# Design review: a nanobody against ribosomal protein eL22

The target is eL22, a protein of the large ribosomal subunit, from Euarchontoglires. The sequence used may cover only part of it.

Target sequence: MGGQKKKQVLKFTLDCTHPVEDGIMDAANFEQFLQERIKVNGKAGNLGGGVVTIERSKSKITVTSEVPFSKRYLKYLTKKYLKKNNLGDWLCVVINQDEEEEEDKD

Starting nanobody (VHH): QVQLQESGGGLVQAGGSLRLSCAASRSISDDYELNWYRQPPGMQRELVATINSDGSTNYADSVKGRFTISRDRARNTVYLQMNSLKPEDTGVYYCNALEIVEAEDELHIYWGQGTQVTVSS

Numbering runs sequentially along each chain and follows no antibody scheme. Nothing here is measured: structures and outcomes alike are computational predictions.

The target site combines an exposed stretch of backbone from R37 to N41, a largely nonpolar patch at V67, P68 and F69, and a helical face bearing R72, Y73, Y76 and K80. The starting nanobody engages it mainly through CDR3, whose L107 and I109 pair with the target backbone while L98 and I100 meet the aromatic rings. CDR1 reaches target R72 and Y73.

Each mutant is made from, and compared with, the best design so far, called the template. All replacements are in the binder.

## 1. E106D

E106D improves predicted binding. Glutamate lies against target R37 and K39 and forms a salt bridge with the lysine. Aspartate gives up that bridge, rests against K39 and N41, and hydrogen-bonds to the backbone of N41 and G42. The shorter side chain may suit this loop, although contacts also change elsewhere: binder D31, L47 and E102 gain backbone hydrogen bonds, and binder Q44 leaves target Q8. This mutant becomes the template.

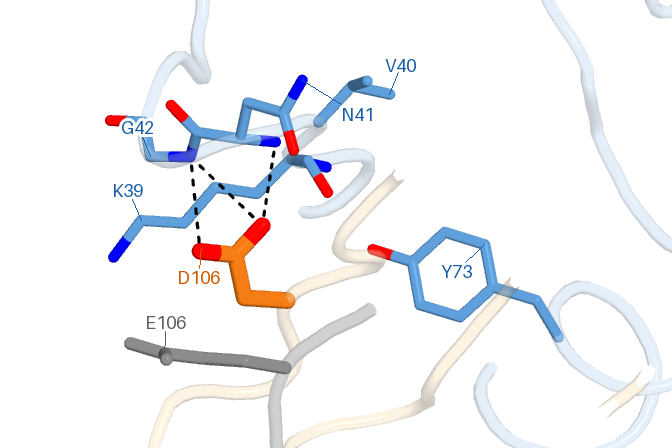
E106D near target K39, N41 and G42, with the old side chain overlaid in gray, the new one in orange and target residues in blue. Dashes in these pictures mark polar contacts in a single prediction; the text follows the consensus of the predictions, so the two can differ.

## 2. S53P, I100A and D106L

With S53P, I100A and D106L, the nanobody is predicted to bind far worse. No reliable pose emerges, so only the old contacts offer clues. Alanine would remove much of the packing of I100 against target R72, Y73 and Y76, and a leucine side chain cannot make the hydrogen bonds of D106. Binder S53 only grazes the target.

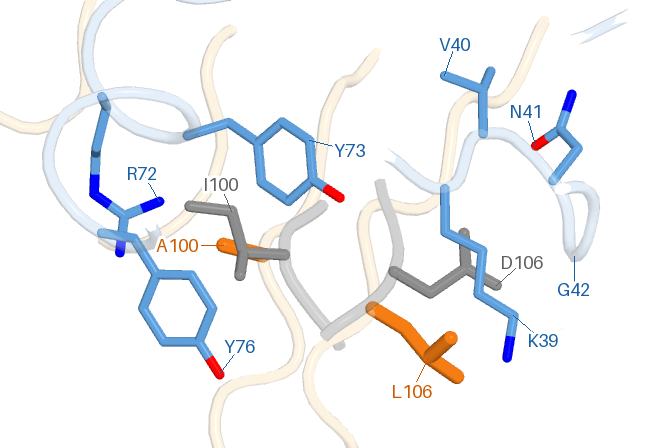
D106L and I100A with target K39 to G42, R72, Y73 and Y76.

## 3. S29N, E33D and D106E

The combination of S29N, E33D and D106E outperforms the template in silico. D33 keeps the hydrogen bond to target S70 and adds a salt bridge with R72. Binder L98 gains a backbone hydrogen bond to the same arginine, while binder D105 loses a salt bridge to target R37.

Position 29 makes no lasting contact, and the restored E106 keeps the bond to target G42 but not to N41. E33D is thus the likeliest contributor, though it is not tested alone. All three replacements carry forward.

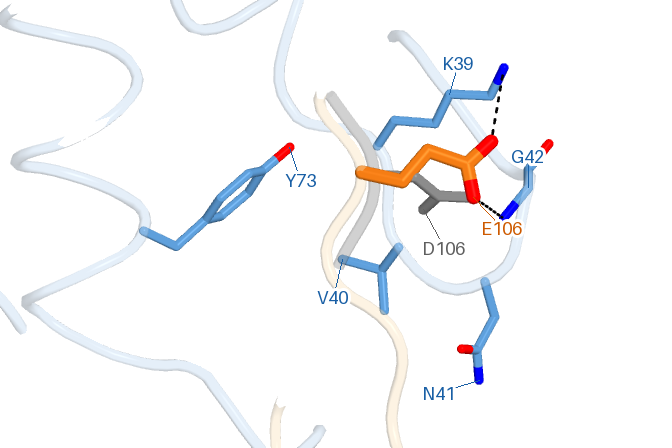
D106E beside target K39, N41 and G42.

## 4. Y32R, I100D and D105W

Y32R, I100D and D105W together are computed to be strongly unfavorable, and the binder cannot be placed with confidence. In the template, D105 hydrogen-bonds to target Y76 and pairs with the charge of K80, which tryptophan cannot complement. I100D puts a carboxylate where a hydrocarbon meets the target's tyrosines, and Y32R adds positive charge near target R72. Any of these could contribute.

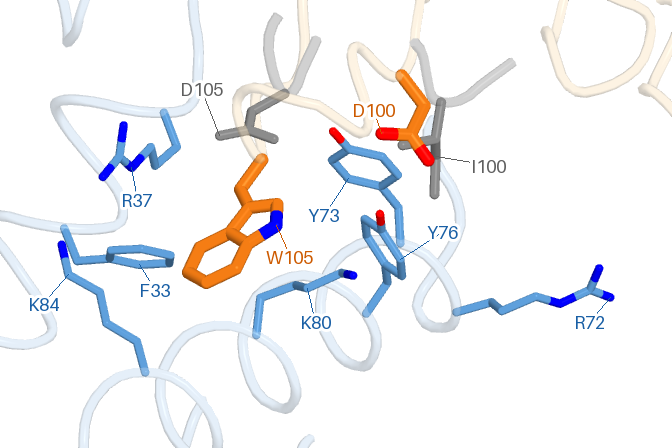
D105W and I100D with target R37, R72, Y73, Y76 and K80.

## 5. N52T

N52T leaves predicted binding essentially unchanged. Neither asparagine nor threonine holds a steady contact from this CDR2 position, which probably explains the indifference. The template keeps N52.

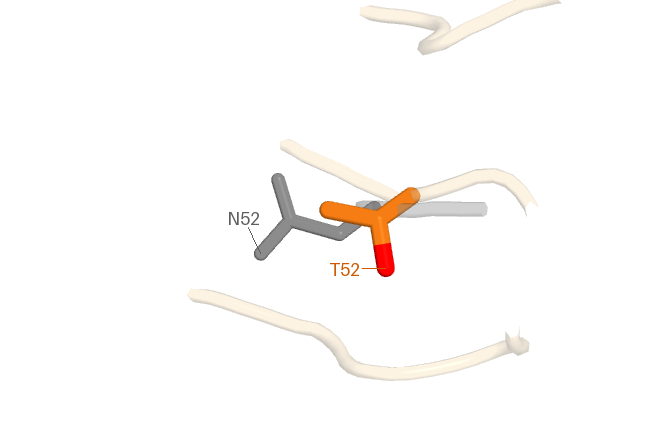
N52T, with no target residue near enough to draw.

## 6. Y32N, E104M and L107M

Predicted binding is greatly reduced by Y32N, E104M and L107M. The pose shifts: L107 pairs with the backbone of target K39 and N41, whereas M107 pairs with R37 and K39, the register of the starting design. M104 gains a backbone hydrogen bond to target R37, and position 32 stays marginal.

Despite some new packing, binder N96 and L98 both lose target P68, and L98 also loses S70. The slipped register may be the cost, but it cannot be assigned to one replacement.

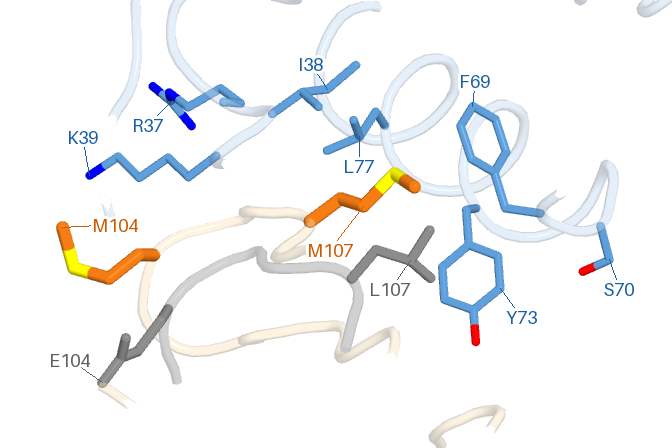
L107M and E104M with target R37, I38, K39, F69 and Y73.

## 7. N58I, E106S and I109V

The mutant carrying N58I, E106S and I109V is predicted to bind better. I58 reaches target Q97, where asparagine has no stable contact. S106 hydrogen-bonds to the backbone of target K39 as well as G42, suggesting that a small hydroxyl serves this loop without needing a charge. V109 keeps its backbone bond to target N41 and its contact with P68, but no longer lies against V40 or V67.

Binder E104 also gains a backbone bond to target K39, and binder H108 settles against target N41. The credit belongs to the set, which becomes the template.

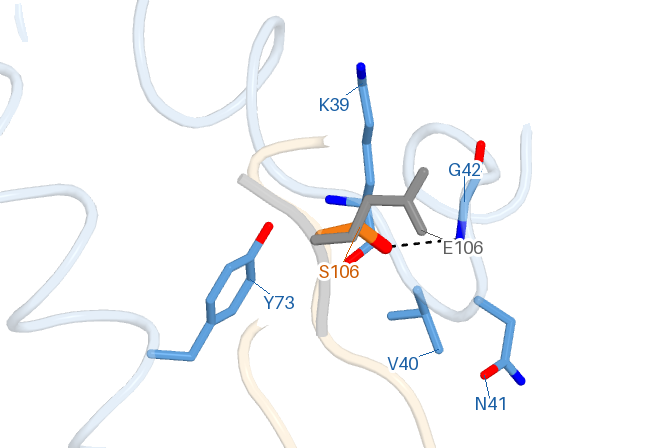
E106S beside target K39, N41 and G42.

## 8. D31E, Y32L and S106Y

With D31E, Y32L and S106Y, the design underperforms in silico. Positions 31 and 32 meet target R72 as before. Y106 lies across target K39, N41 and G42 but lacks serine's hydrogen bonds to the backbone, and packing against N41 passes from binder H108 to V109. Trading those bonds for bulk is a plausible cause.

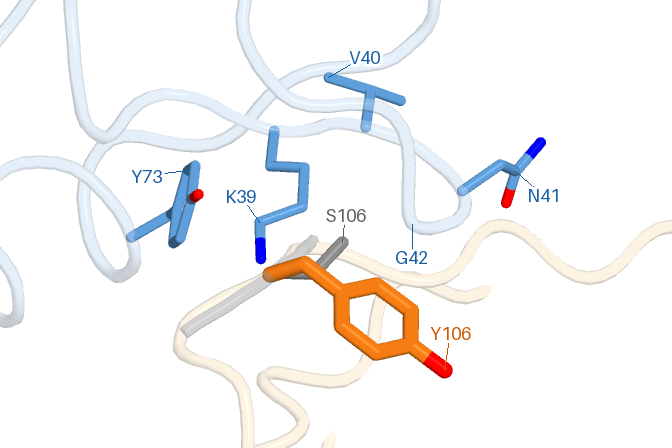
S106Y beside target K39, N41 and G42.

## 9. Y59Q

Y59Q is computed to be about neutral. Tyrosine only brushes target E99 and glutamine makes no persistent contact, so little appears to be at stake. The template retains Y59.

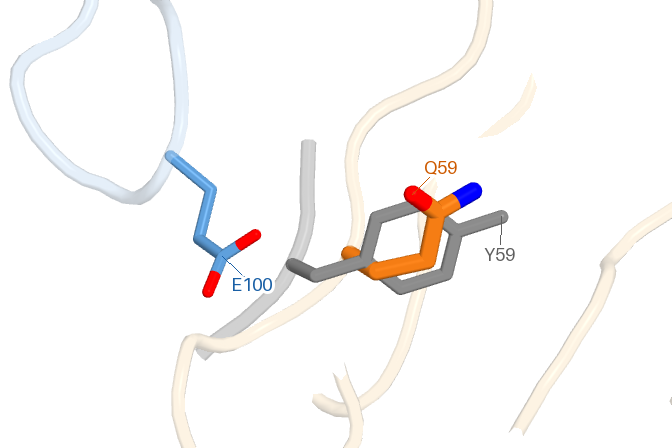
Y59Q with target E100.

## 10. E104Q

Predicted binding is effectively unchanged by E104Q. Both residues make a backbone hydrogen bond to target K39, which suggests that the charge here matters little. The replacement is not adopted.

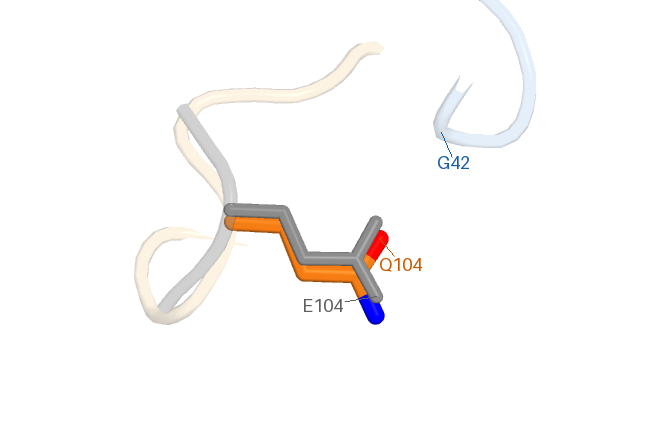
E104Q with target G42.

## 11. L98A, E104D and S106D

L98A, E104D and S106D sharply reduce predicted binding and leave no dependable pose. L98 spans target P68, F69 and S70, a surface that alanine is probably too small to cover. Since aspartate at 106 is favorable in an earlier template and position 104 tolerates glutamine, L98A is the leading suspect, though not a proven one.

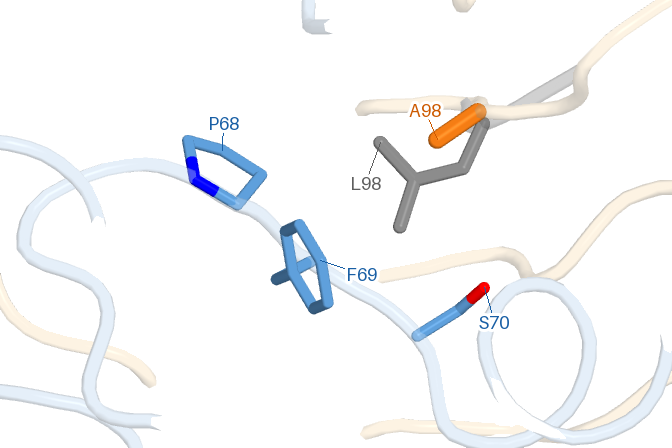
L98A with target P68, F69 and S70.

## 12. N96G, I100T and S106H

The N96G, I100T and S106H mutant is predicted to bind much worse, and its placement is uncertain. Glycine removes the side chain that rests on target P68. Threonine offers less nonpolar surface to the target helix, and histidine may be too large to reproduce serine's bonds to the loop. Their effects cannot be separated.

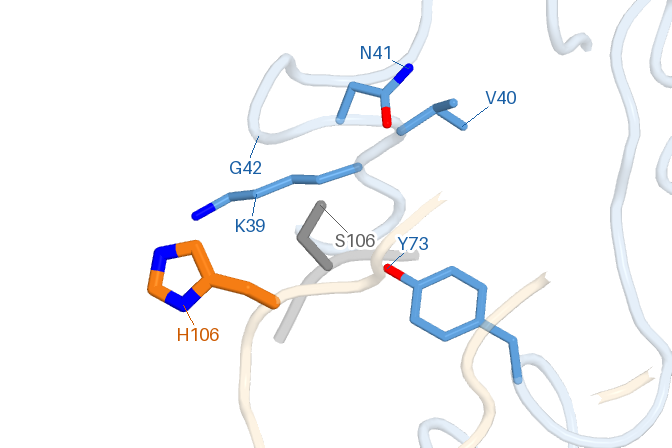
S106H with target K39, N41 and G42.

## 13. N96R, D105N and S106G

Together, N96R, D105N and S106G are computed to be highly unfavorable, with no trustworthy pose. In this template D105 forms salt bridges with target R37 and K80, which neutral asparagine cannot do. Glycine drops the hydroxyl at 106, and arginine brings bulk and positive charge next to target P68. Each is a possible cause.

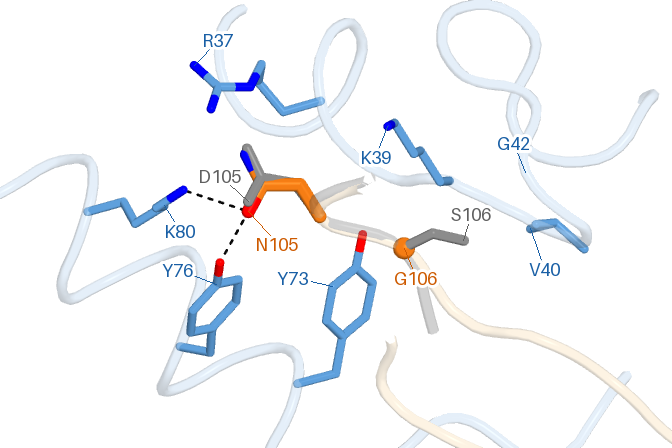
D105N and S106G with target R37, K39, G42, Y76 and K80.

## 14. L98W

L98W alone greatly reduces predicted binding. Tryptophan still covers target P68, F69 and S70, but the backbone hydrogen bond to R72 disappears. Binder D33 and N96 lose their packing against target S70 and P68, respectively, although binder L107 now reaches S70. The large ring seems to ease its neighbors away from a surface that leucine fits closely.

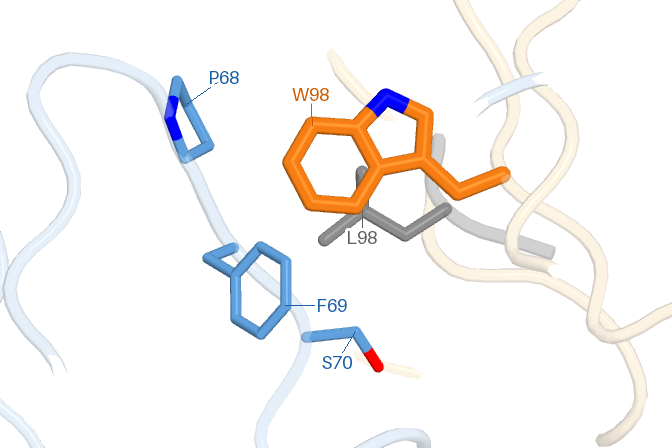
L98W with target P68, F69 and S70.

## 15. D30T, L107Y and H108F

The mutant with D30T, L107Y and H108F underperforms by a wide margin in silico. Y107 preserves leucine's backbone pairing and aromatic contacts, adding target V40 and P68 and a hydrogen bond to the P68 backbone. F108 extends from target N41 to G42, and position 30 stays peripheral. These contacts do not explain the loss, and they show that a longer tally of interactions need not mean better predicted binding.

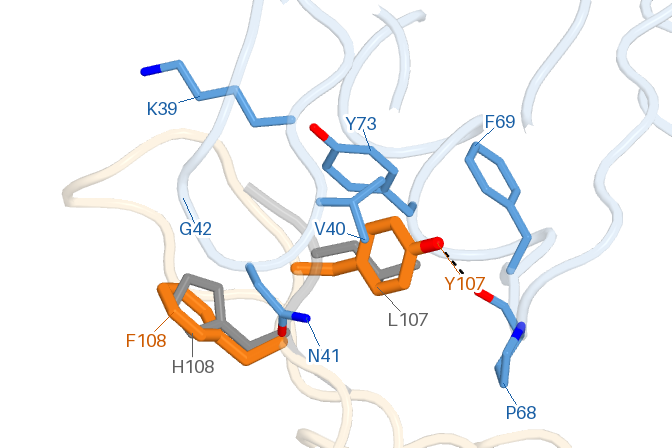
L107Y and H108F with target K39 to G42, P68, F69 and Y73.

## 16. Y32R, D33I and E104G

Predicted binding falls steeply with Y32R, D33I and E104G, and no convincing complex forms. Isoleucine's side chain can neither hydrogen-bond to target S70 nor pair with R72 as D33 does. Binder R32 may also repel that arginine, while glycine at 104 could loosen CDR3.

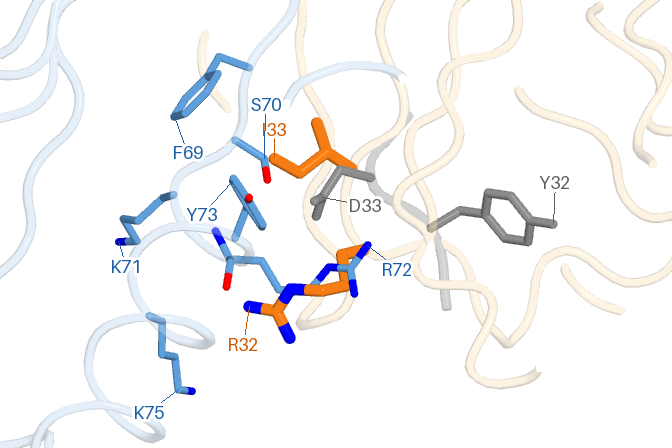
D33I and Y32R with target S70, K71, R72 and Y73.

## 17. S53L, I58M and L98F

S53L, I58M and L98F yield a nanobody predicted to bind far worse. L53 turns a glancing contact with target R72 into packing, and M58 reaches target E99 as well as Q97. However, F98 loses the backbone bond to target R72, and binder D33 no longer rests against target S70. Both losses also occur with L98W, which points to the aromatic ring at 98 as the probable cause.

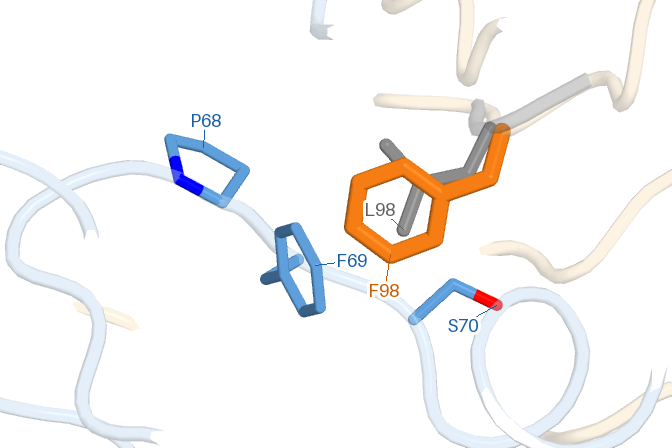
L98F with target P68, F69 and S70.

## The resulting design

The best design is mutant 7, which is predicted to bind far better than the starting nanobody and has a confidently modelled interface. It carries S29N, E33D, N58I, E106S and I109V.

Final sequence: QVQLQESGGGLVQAGGSLRLSCAASRSINDDYDLNWYRQPPGMQRELVATINSDGSTIYADSVKGRFTISRDRARNTVYLQMNSLKPEDTGVYYCNALEIVEAEDSLHVYWGQGTQVTVSS

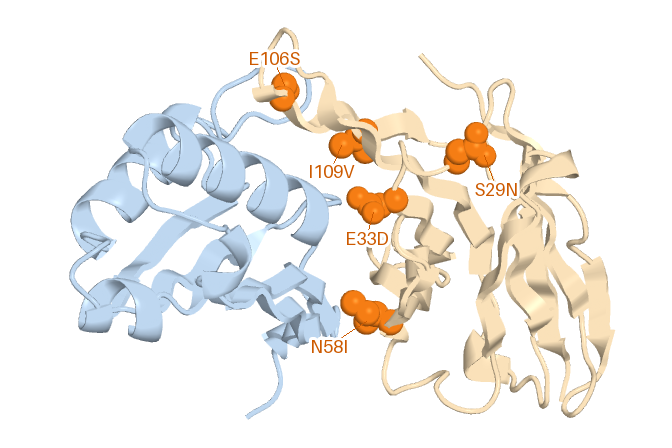
The whole complex, with the target in pale blue, the binder in pale orange and side chains that differ from the start as orange spheres.

## What this target wants from a binder

The predictions favor a CDR3 that pairs with target K39 and N41 through the backbone of binder residues 107 and 109, supported by medium-sized aliphatic side chains. Binder L98, I100, L107 and V109 cover target P68, F69 and the helical tyrosines, with binder Y37, N96 and W111 also gathered around the proline.

Acidic residues are favored where they have direct partners: binder D33 with target S70 and R72, and binder D105 with target R37, Y76 and K80. At binder position 106, a small polar side chain that bonds to the target backbone appears to suit best. Isoleucine at 58 adds a peripheral contact, while positions 52, 59 and 104 each tolerate the single replacement tried.

The clearest thing to avoid is tryptophan at binder position 98. On the weaker evidence of combined replacements, the predictions also disfavor phenylalanine or alanine there, smaller or polar residues at 100, loss of the acid at 33 or 105, bulky residues at 106, and methionine or tyrosine at 107.